The problem at this site on the YCII-related domain-containing protein was one of mixed chemistry. A helix, neighboring strands and loops presented greasy side chains interspersed with amides and charges, so a binder had to cover nonpolar surface without leaving polar groups buried and unpaired.

Target sequence: MRYLLMIYNCERAEPSDPGFAEALARVNAFADELRRRAVLVAGDPVQDVHTATTVAVRDGRTLITDGPFVETHEHLGGYYVLDCRDLDEALELAARCPLAETGTIEVRPLAHVPGVDHSPAGAV

Starting minibinder, 94 residues: SPGLTEEERERKKAEYIAVLEQFKSYANNMMSPNHSPELMEEVIEAAKALVRDPESGEARRRFNEALEAYRRNASPELADFLRRLMEHILASLQ

Here is the predicted structure of the unmutated complex.
């Protein structure tokens, strides 16, 4: 079963931070665990919230607005898609993610939508 | 160099070479469809050579060429991050 892990308000280590090397090593160790369990489907950090653009279509008109849709203190910093046995495994892995210590991870099962290709290789 | 003993500078070089290896692992773990492990290997080897000899114009040219090749053919975002990392490393070795 596939789970979306949304990582909010994570403090990404910058190269000048004294803990940068350790932070990088911990993220690599977590990625190695995901690969060892063969659960990693997708995952990437996203750029800072100031790079966001919001798009909507209303009455046939495309509306483009700078910034995130929801203006809040909680900003998306990255995501994973994991193919886990069950929710308990997804929660275990979320708790082991180094970014759960500096931020918060929301875990949500992916929906199966009839007539939609859910394959990552088939996505357009 | 002023401000660092030779022993301190060599220790920092070794530490930063290890950080560059960790950055390579981080980049190779990303799911980017355009990521090139081969280009990442070259830019990291060029970066390590520059860390070993920061005053070398040859090493700097090799790094800049490898970084630009990675940027054009793989990930501009990772290339920009590595550039900032190298700027920090080189400043810290002065």
């Amino acid at each position: 079963m596939r789970y979306l892990l949304m990582i909010y308000n994570c403090e990404r280590a910058e190269p000048s931070d004294p803990g940068f090397a350790e932070a990088l090593a911990r993220v690599n160790a977590f990625a190695d665990e995901l690969r060892r369990r063969a659960v990693l489907v997708a995952g990437d950090p996203v750029q800072d919230v100031h790079t966001a653009t919001t798009v909507a279509v209303r009455d046939g008109r495309t509306l483009i607005t700078d910034g995130p849709f929801v203006e809040t203190h909680e900003h998306l910093g990255g995501y994973y898609v994991l193919d886990c046995r069950d929710l308990d495994e997804a929660l275990e892995l979320a708790a082991r993610c180094p970014l759960a210590e500096t931020g918060t991870i929301e875990v949500r099962p992916l929906a199966h939508v009839p007539g939609v290709d859910h394959s990552p290789a088939g996505a357009v | 160099s002023p401000g660092l003993t030779e022993e301190e500078r060599e220790r920092k070089k070794a530490e930063y070479i290890a950080v560059l290896e960790q950055f390579k692992s981080y980049a190779n773990n990303m799911m980017s469809p355009n990521h090139s492990p081969e280009l990442m290997e070259e830019v990291i080897e060029a970066a390590k050579a520059l860390v070993r000899d920061p005053e070398s114009g040859e090493a700097r040219r090799r790094f800049n060429e490898a970084l630009e090749a990675y940027r054009r053919n793989a990930s501009p975002e990772l290339a920009d991050f590595l550039r900032r990392l190298m700027e920090h490393i080189l400043a810290s070795l002065q």

All structures and outcomes here were computed predictions, and none was checked by experiment.

The first design carried Q22M. Gln22, in the binder's first helix, lay against target Leu24 and Ala25 and made a backbone hydrogen bond to Asn28. Predicted affinity after Q22M stood far below that of the starting design, which was kept. The variant could not be placed reliably on the target. Methionine has the same backbone, so the contacts did not readily explain the loss, though the side-chain amide may have mattered.

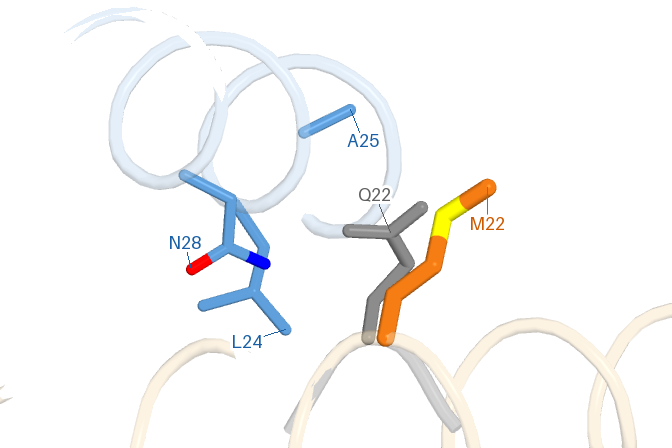
Q22M overlaid on the earlier pose near target Leu24, Ala25 and Asn28, with the old side chain gray, the new one orange and target residues blue. Each close-up shows one of several predicted models, with close polar atoms joined by dashes; a bond that most other predictions lack is treated as absent in the text.

S25H replaced a serine in the same binder helix that only grazed target Asn28. Versus the starting design, the S25H variant was probably the stronger binder, and it became the best design so far. His25 rested against target Asn28 and Asp32 and hydrogen-bonded to Asp32, while binder Met31 gained contact with target Val41. The imidazole likely supplied both the reach that serine lacked and a partner for the carboxylate.

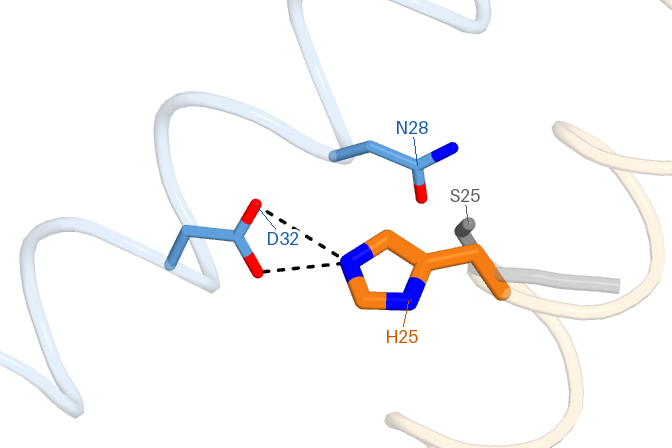
S25H beside target Asn28 and Asp32.

The next design combined M31F and F81L. Binder Met31, in a loop, touched target Leu40, Val41 and Ala42, and Phe81, in the fourth helix, touched target Pro15 and Phe20. This variant was expected to bind more tightly than the best design so far, and both substitutions were carried forward. Phe31 kept the methionine's contacts and added a backbone hydrogen bond to target Asp44, while Leu81 retained only Pro15. A rigid ring may have seated the loop better on this nonpolar patch, but neither substitution could be credited alone.

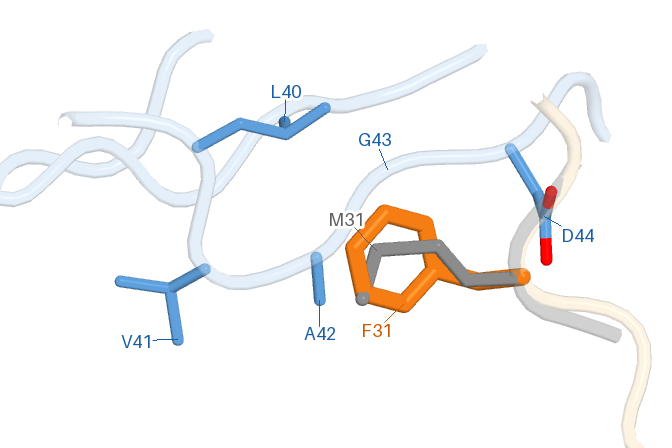
M31F against target Leu40, Val41, Ala42, Gly43 and Asp44.

L85I altered a leucine in the binder's fourth helix that leaned on target Pro15 and Phe20. My guess from the prediction was that L85I left binding about unchanged, and leucine stayed. Ile85 met the same residues, suggesting that the patch accepted either branching of a nonpolar side chain this size.

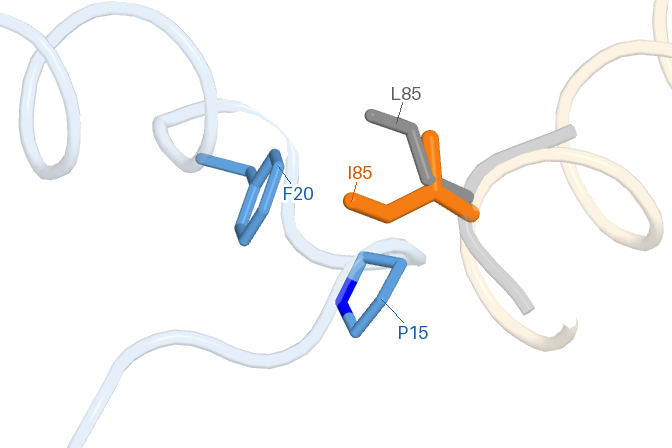
L85I next to target Pro15 and Phe20.

Q22M was then made in the current background. Binder Gln22 still touched target Leu24 and Ala25, and now had a side-chain hydrogen bond to Asn28 as well as the backbone one. Relative to the best design so far, Q22M likely made a far looser binder, and it was dropped. No dependable bound arrangement emerged. A thioether cannot stand in for an amide's hydrogen bonding, which offered a plausible reason here.

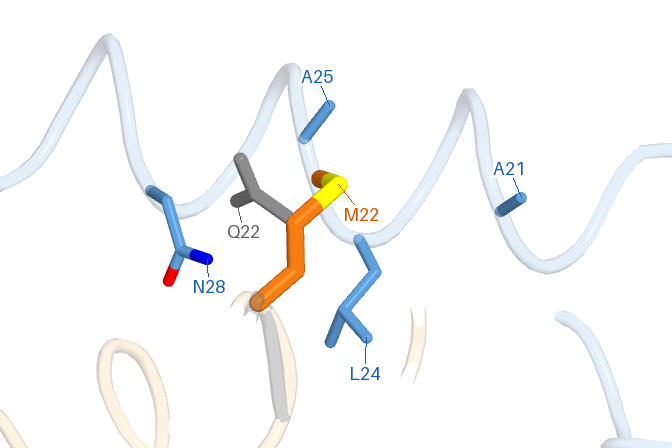
Q22M overlaid on the earlier pose near target Ala21, Leu24, Ala25 and Asn28.

E77H and H88N came together in the binder's fourth helix. Glu77 by now just brushed target Gln47, and His88 lay against target Pro15 and Ser16. Once both were introduced, the modelled binder was neither clearly tighter nor weaker, and the pair was not kept. His77 hardly reached Gln47 either, and Asn88 held Ser16 but lost Pro15. Elsewhere, binder Val19 met target Ala21, binder Phe23 met target Leu24, and binder Ser32 made a backbone hydrogen bond to target Asp44. These gains may have offset the loss.

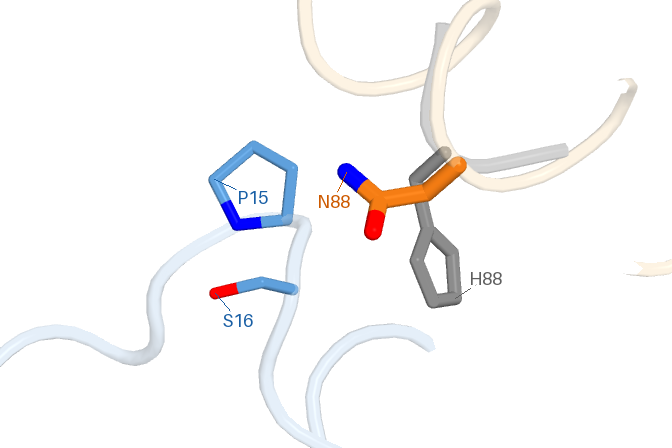
H88N near target Pro15 and Ser16.

H25F changed the binder histidine that touched target Asn28 and hydrogen-bonded to Asp32. Computed affinity after H25F stood far below that of the best design so far, so histidine remained. The prediction gave no trustworthy complex. A larger ring with no polar atoms probably crowded these residues while leaving the carboxylate unpaired.

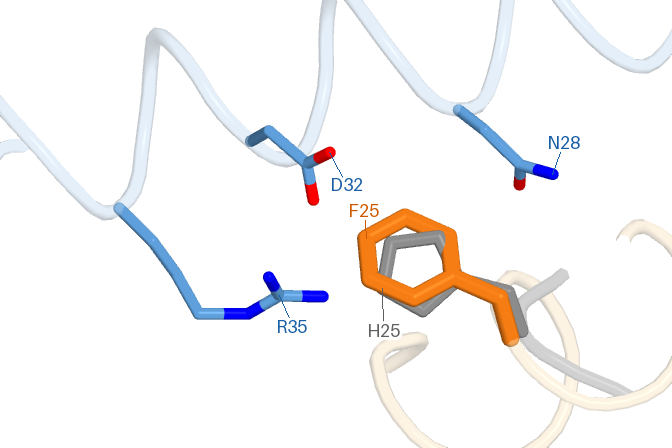
H25F overlaid on the earlier pose near target Asn28, Asp32 and Arg35.

F31E put an acid in the binder loop, where Phe31 covered target Leu40, Val41 and Ala42 and made its backbone bond to Asp44. Versus the best design so far, the F31E variant was probably much the weaker binder, and it was discarded. Its position on the target was uncertain. Burying a carboxylate on nonpolar surface would be costly, and nearby Asp44 may have repelled it too.

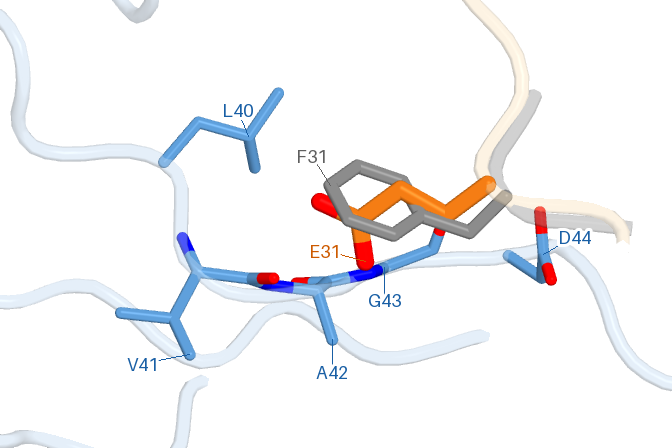
F31E overlaid on the earlier pose along target Leu40 through Asp44.

Q22R placed a long, positive side chain where binder Gln22 touched target Leu24 and Ala25 and bonded to Asn28. The variant was predicted to bind far less tightly than the best design so far and was set aside. It found no convincing binding mode. Arginine can donate hydrogen bonds, so that ability was evidently insufficient; the glutamine's size and neutral amide seemed to matter.

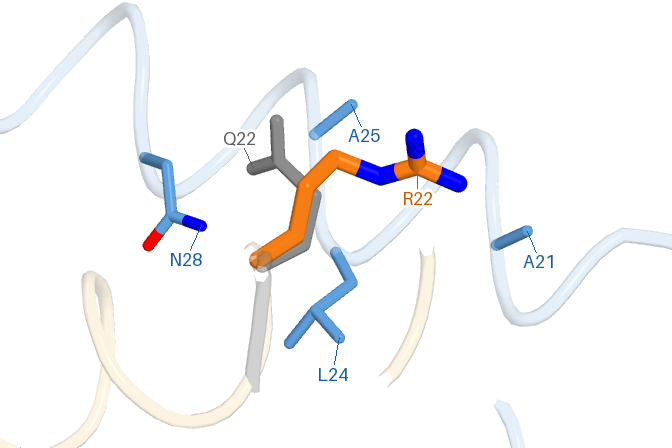
Q22R overlaid on the earlier pose near target Ala21, Leu24, Ala25 and Asn28.

H25Y exchanged the binder imidazole, seated against target Asn28 and Asp32, for a phenol. My guess from the model was that H25Y weakened binding greatly, and His25 was retained. The complex could not be modelled with confidence. Tyrosine's hydroxyl lies farther out than histidine's nitrogens and may have overshot Asp32. Together with the phenylalanine result, this suggested too little room for a six-membered ring.

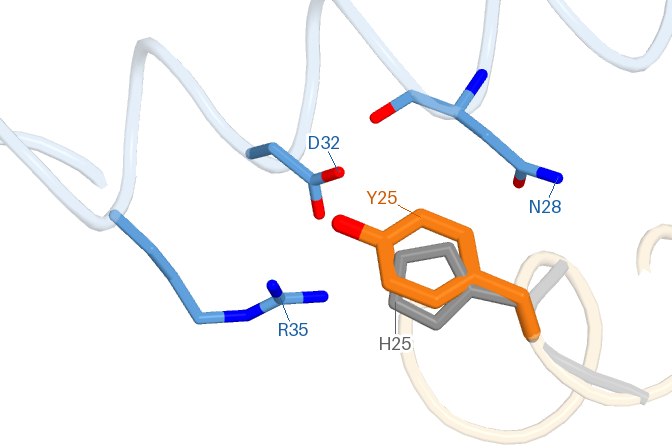
H25Y overlaid on the earlier pose near target Asn28, Asp32 and Arg35.

Another design paired F23Y with M30F. Phe23, in the binder's first helix, skimmed target Leu24, and Met30, in the loop, rested on target Pro45. The pair likely made a looser binder than the best design so far, and neither substitution was adopted. Tyr23 made fuller contact with Leu24, and Phe30 still met Pro45. The contacts therefore did not explain the decline, and it could not be assigned to either change.

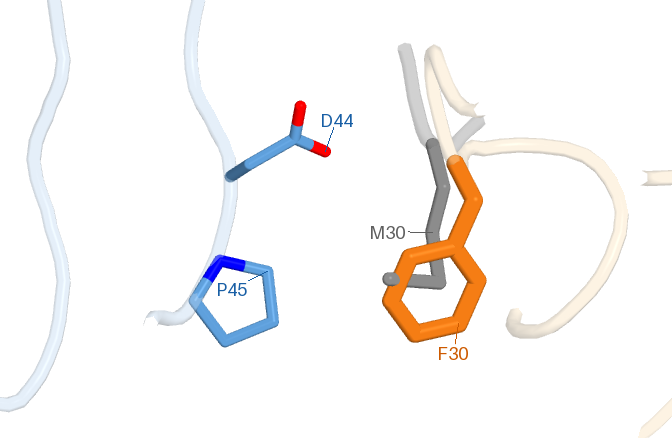
M30F beside target Asp44 and Pro45.

F31R brought a positive charge to the binder position that covered target Leu40, Val41 and Ala42, close to Asp44. Once F31R was introduced, the binder became far weaker in the prediction, so phenylalanine stayed. No reliable docking resulted. With both charges disfavored, and methionine and phenylalanine both accommodated, the patch appeared to need a nonpolar side chain despite the neighboring acid.

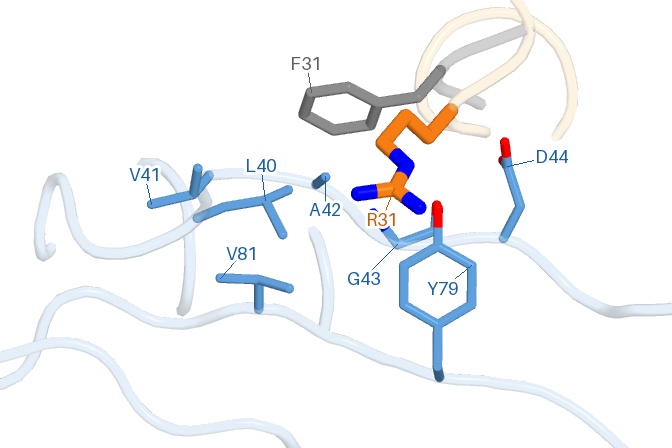
F31R overlaid on the earlier pose near target Leu40 through Asp44, Tyr79 and Val81.

Q22L substituted a branched hydrocarbon for the binder glutamine that lay on target Leu24 and Ala25 and bonded to Asn28. Expected affinity after Q22L stood far below that of the best design so far, and Gln22 was kept. The model settled on no credible placement. Leucine might have suited the nonpolar neighbors but offered Asn28 no side-chain partner. The methionine, arginine and leucine results all pointed toward a need for the neutral amide.

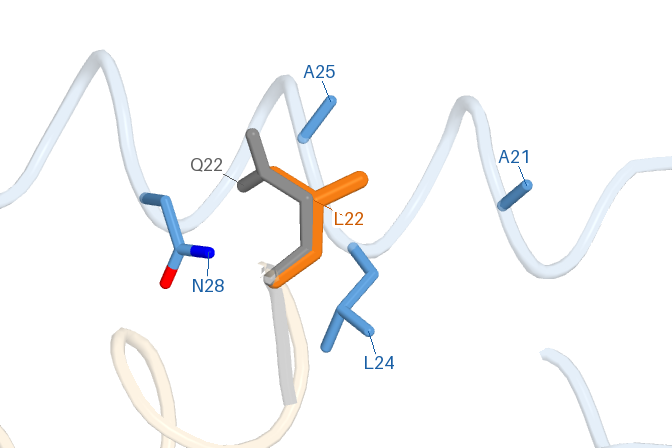
Q22L overlaid on the earlier pose near target Ala21, Leu24, Ala25 and Asn28.

E77W changed the glutamate in the binder's fourth helix that made only glancing contact with target Gln47. Versus the best design so far, the E77W variant was probably the stronger binder, and it was carried forward. Trp77 lay against both Pro45 and Gln47 of the target. The broad indole likely covered surface that glutamate and histidine had not reached, and proline rings are good partners for aromatic faces.

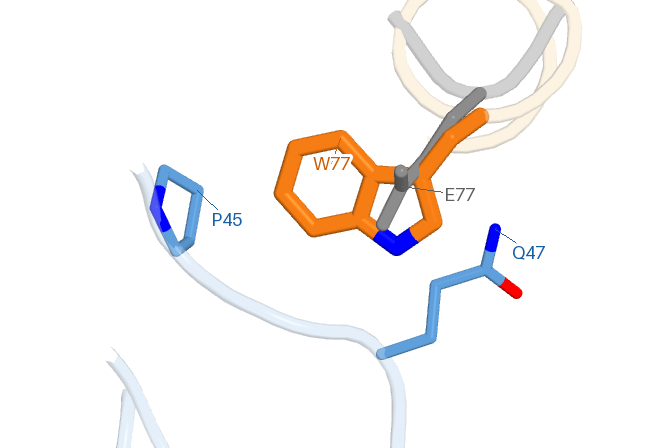
E77W against target Pro45 and Gln47.

W77N put a small amide in place of that binder tryptophan, which spanned target Pro45 and Gln47. The variant was expected to bind less tightly than the best design so far, so tryptophan remained. Asn77 lost Pro45 and scarcely met Gln47, although binder Asn29 regained contact with target Ala31. This supported the inference that position 77 benefited from a large surface.

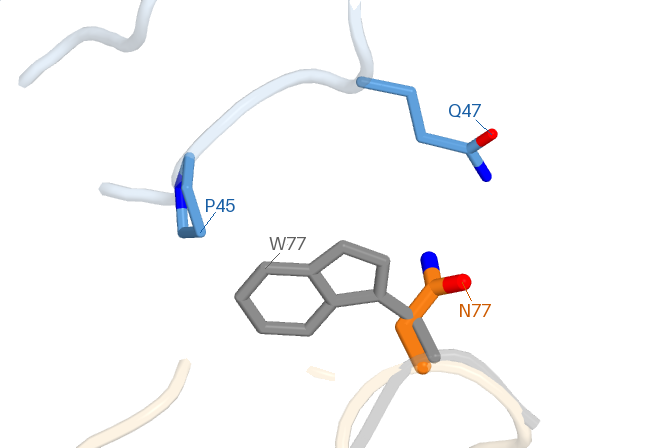
W77N near target Pro45 and Gln47.

L85H introduced a polar ring where binder Leu85 touched target Pro15 and Phe20. My guess from the computation was that L85H weakened binding, and it was not kept. His85 touched the same residues, and binder Val19 gained contact with target Ala21. Since isoleucine had been tolerated, the likely cost was holding polar nitrogens against a nonpolar patch.

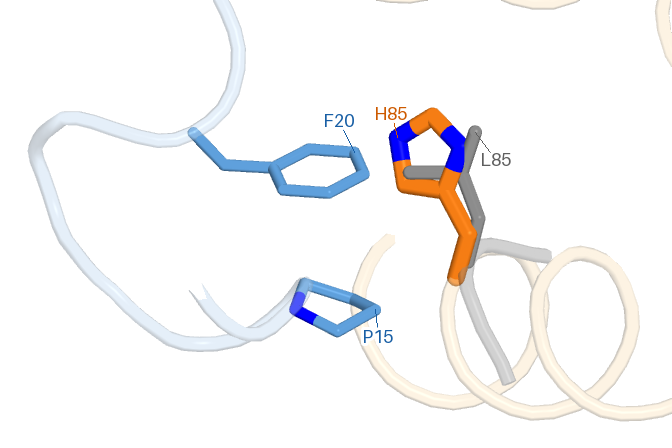
L85H next to target Pro15 and Phe20.

The best design overall carried S25H, M31F, E77W and F81L. It was predicted to bind far better than the starting design, with a confidently modelled interface.

Final sequence: SPGLTEEERERKKAEYIAVLEQFKHYANNMFSPNHSPELMEEVIEAAKALVRDPESGEARRRFNEALEAYRRNASPWLADLLRRLMEHILASLQ

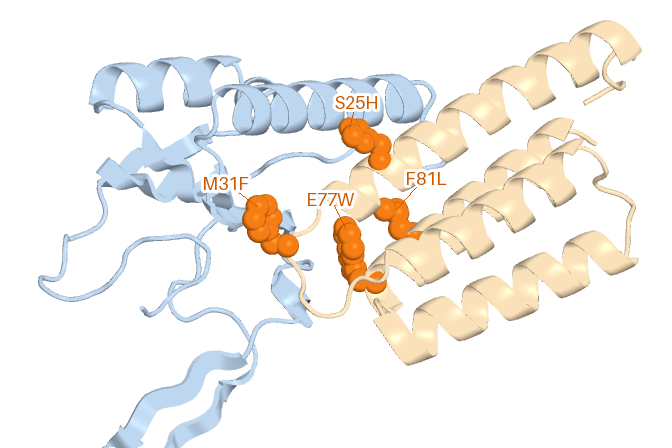
The final complex, with the target pale blue, the binder pale orange and side chains that differ from the start as orange spheres.

For this target, the predictions favored compact polar side chains facing its helix: binder Gln22 paired with target Asn28, and binder His25 with target Asp32. They favored nonpolar cover elsewhere, with binder Phe31 over target Leu40 through Gly43, a large aromatic at binder position 77 across target Pro45 and Gln47, and leucine or isoleucine at binder position 85 against target Pro15 and Phe20.

Other contacts completed the modelled interface but were never tested singly. Binder Tyr26 met target Leu24 and Val27, Met30 met target Pro45, and Leu81 and His88 met target Pro15. Binder Asn29 and Ser32 made backbone hydrogen bonds to target Arg35 and Asp44, respectively, and binder Arg84 formed a salt bridge with target Glu14.

On the binder, the predictions argued most strongly against methionine, leucine or arginine at 22, phenylalanine or tyrosine at 25, and either charge at 31. They also disfavored asparagine at 77, histidine at 85, and the combination of F23Y with M30F.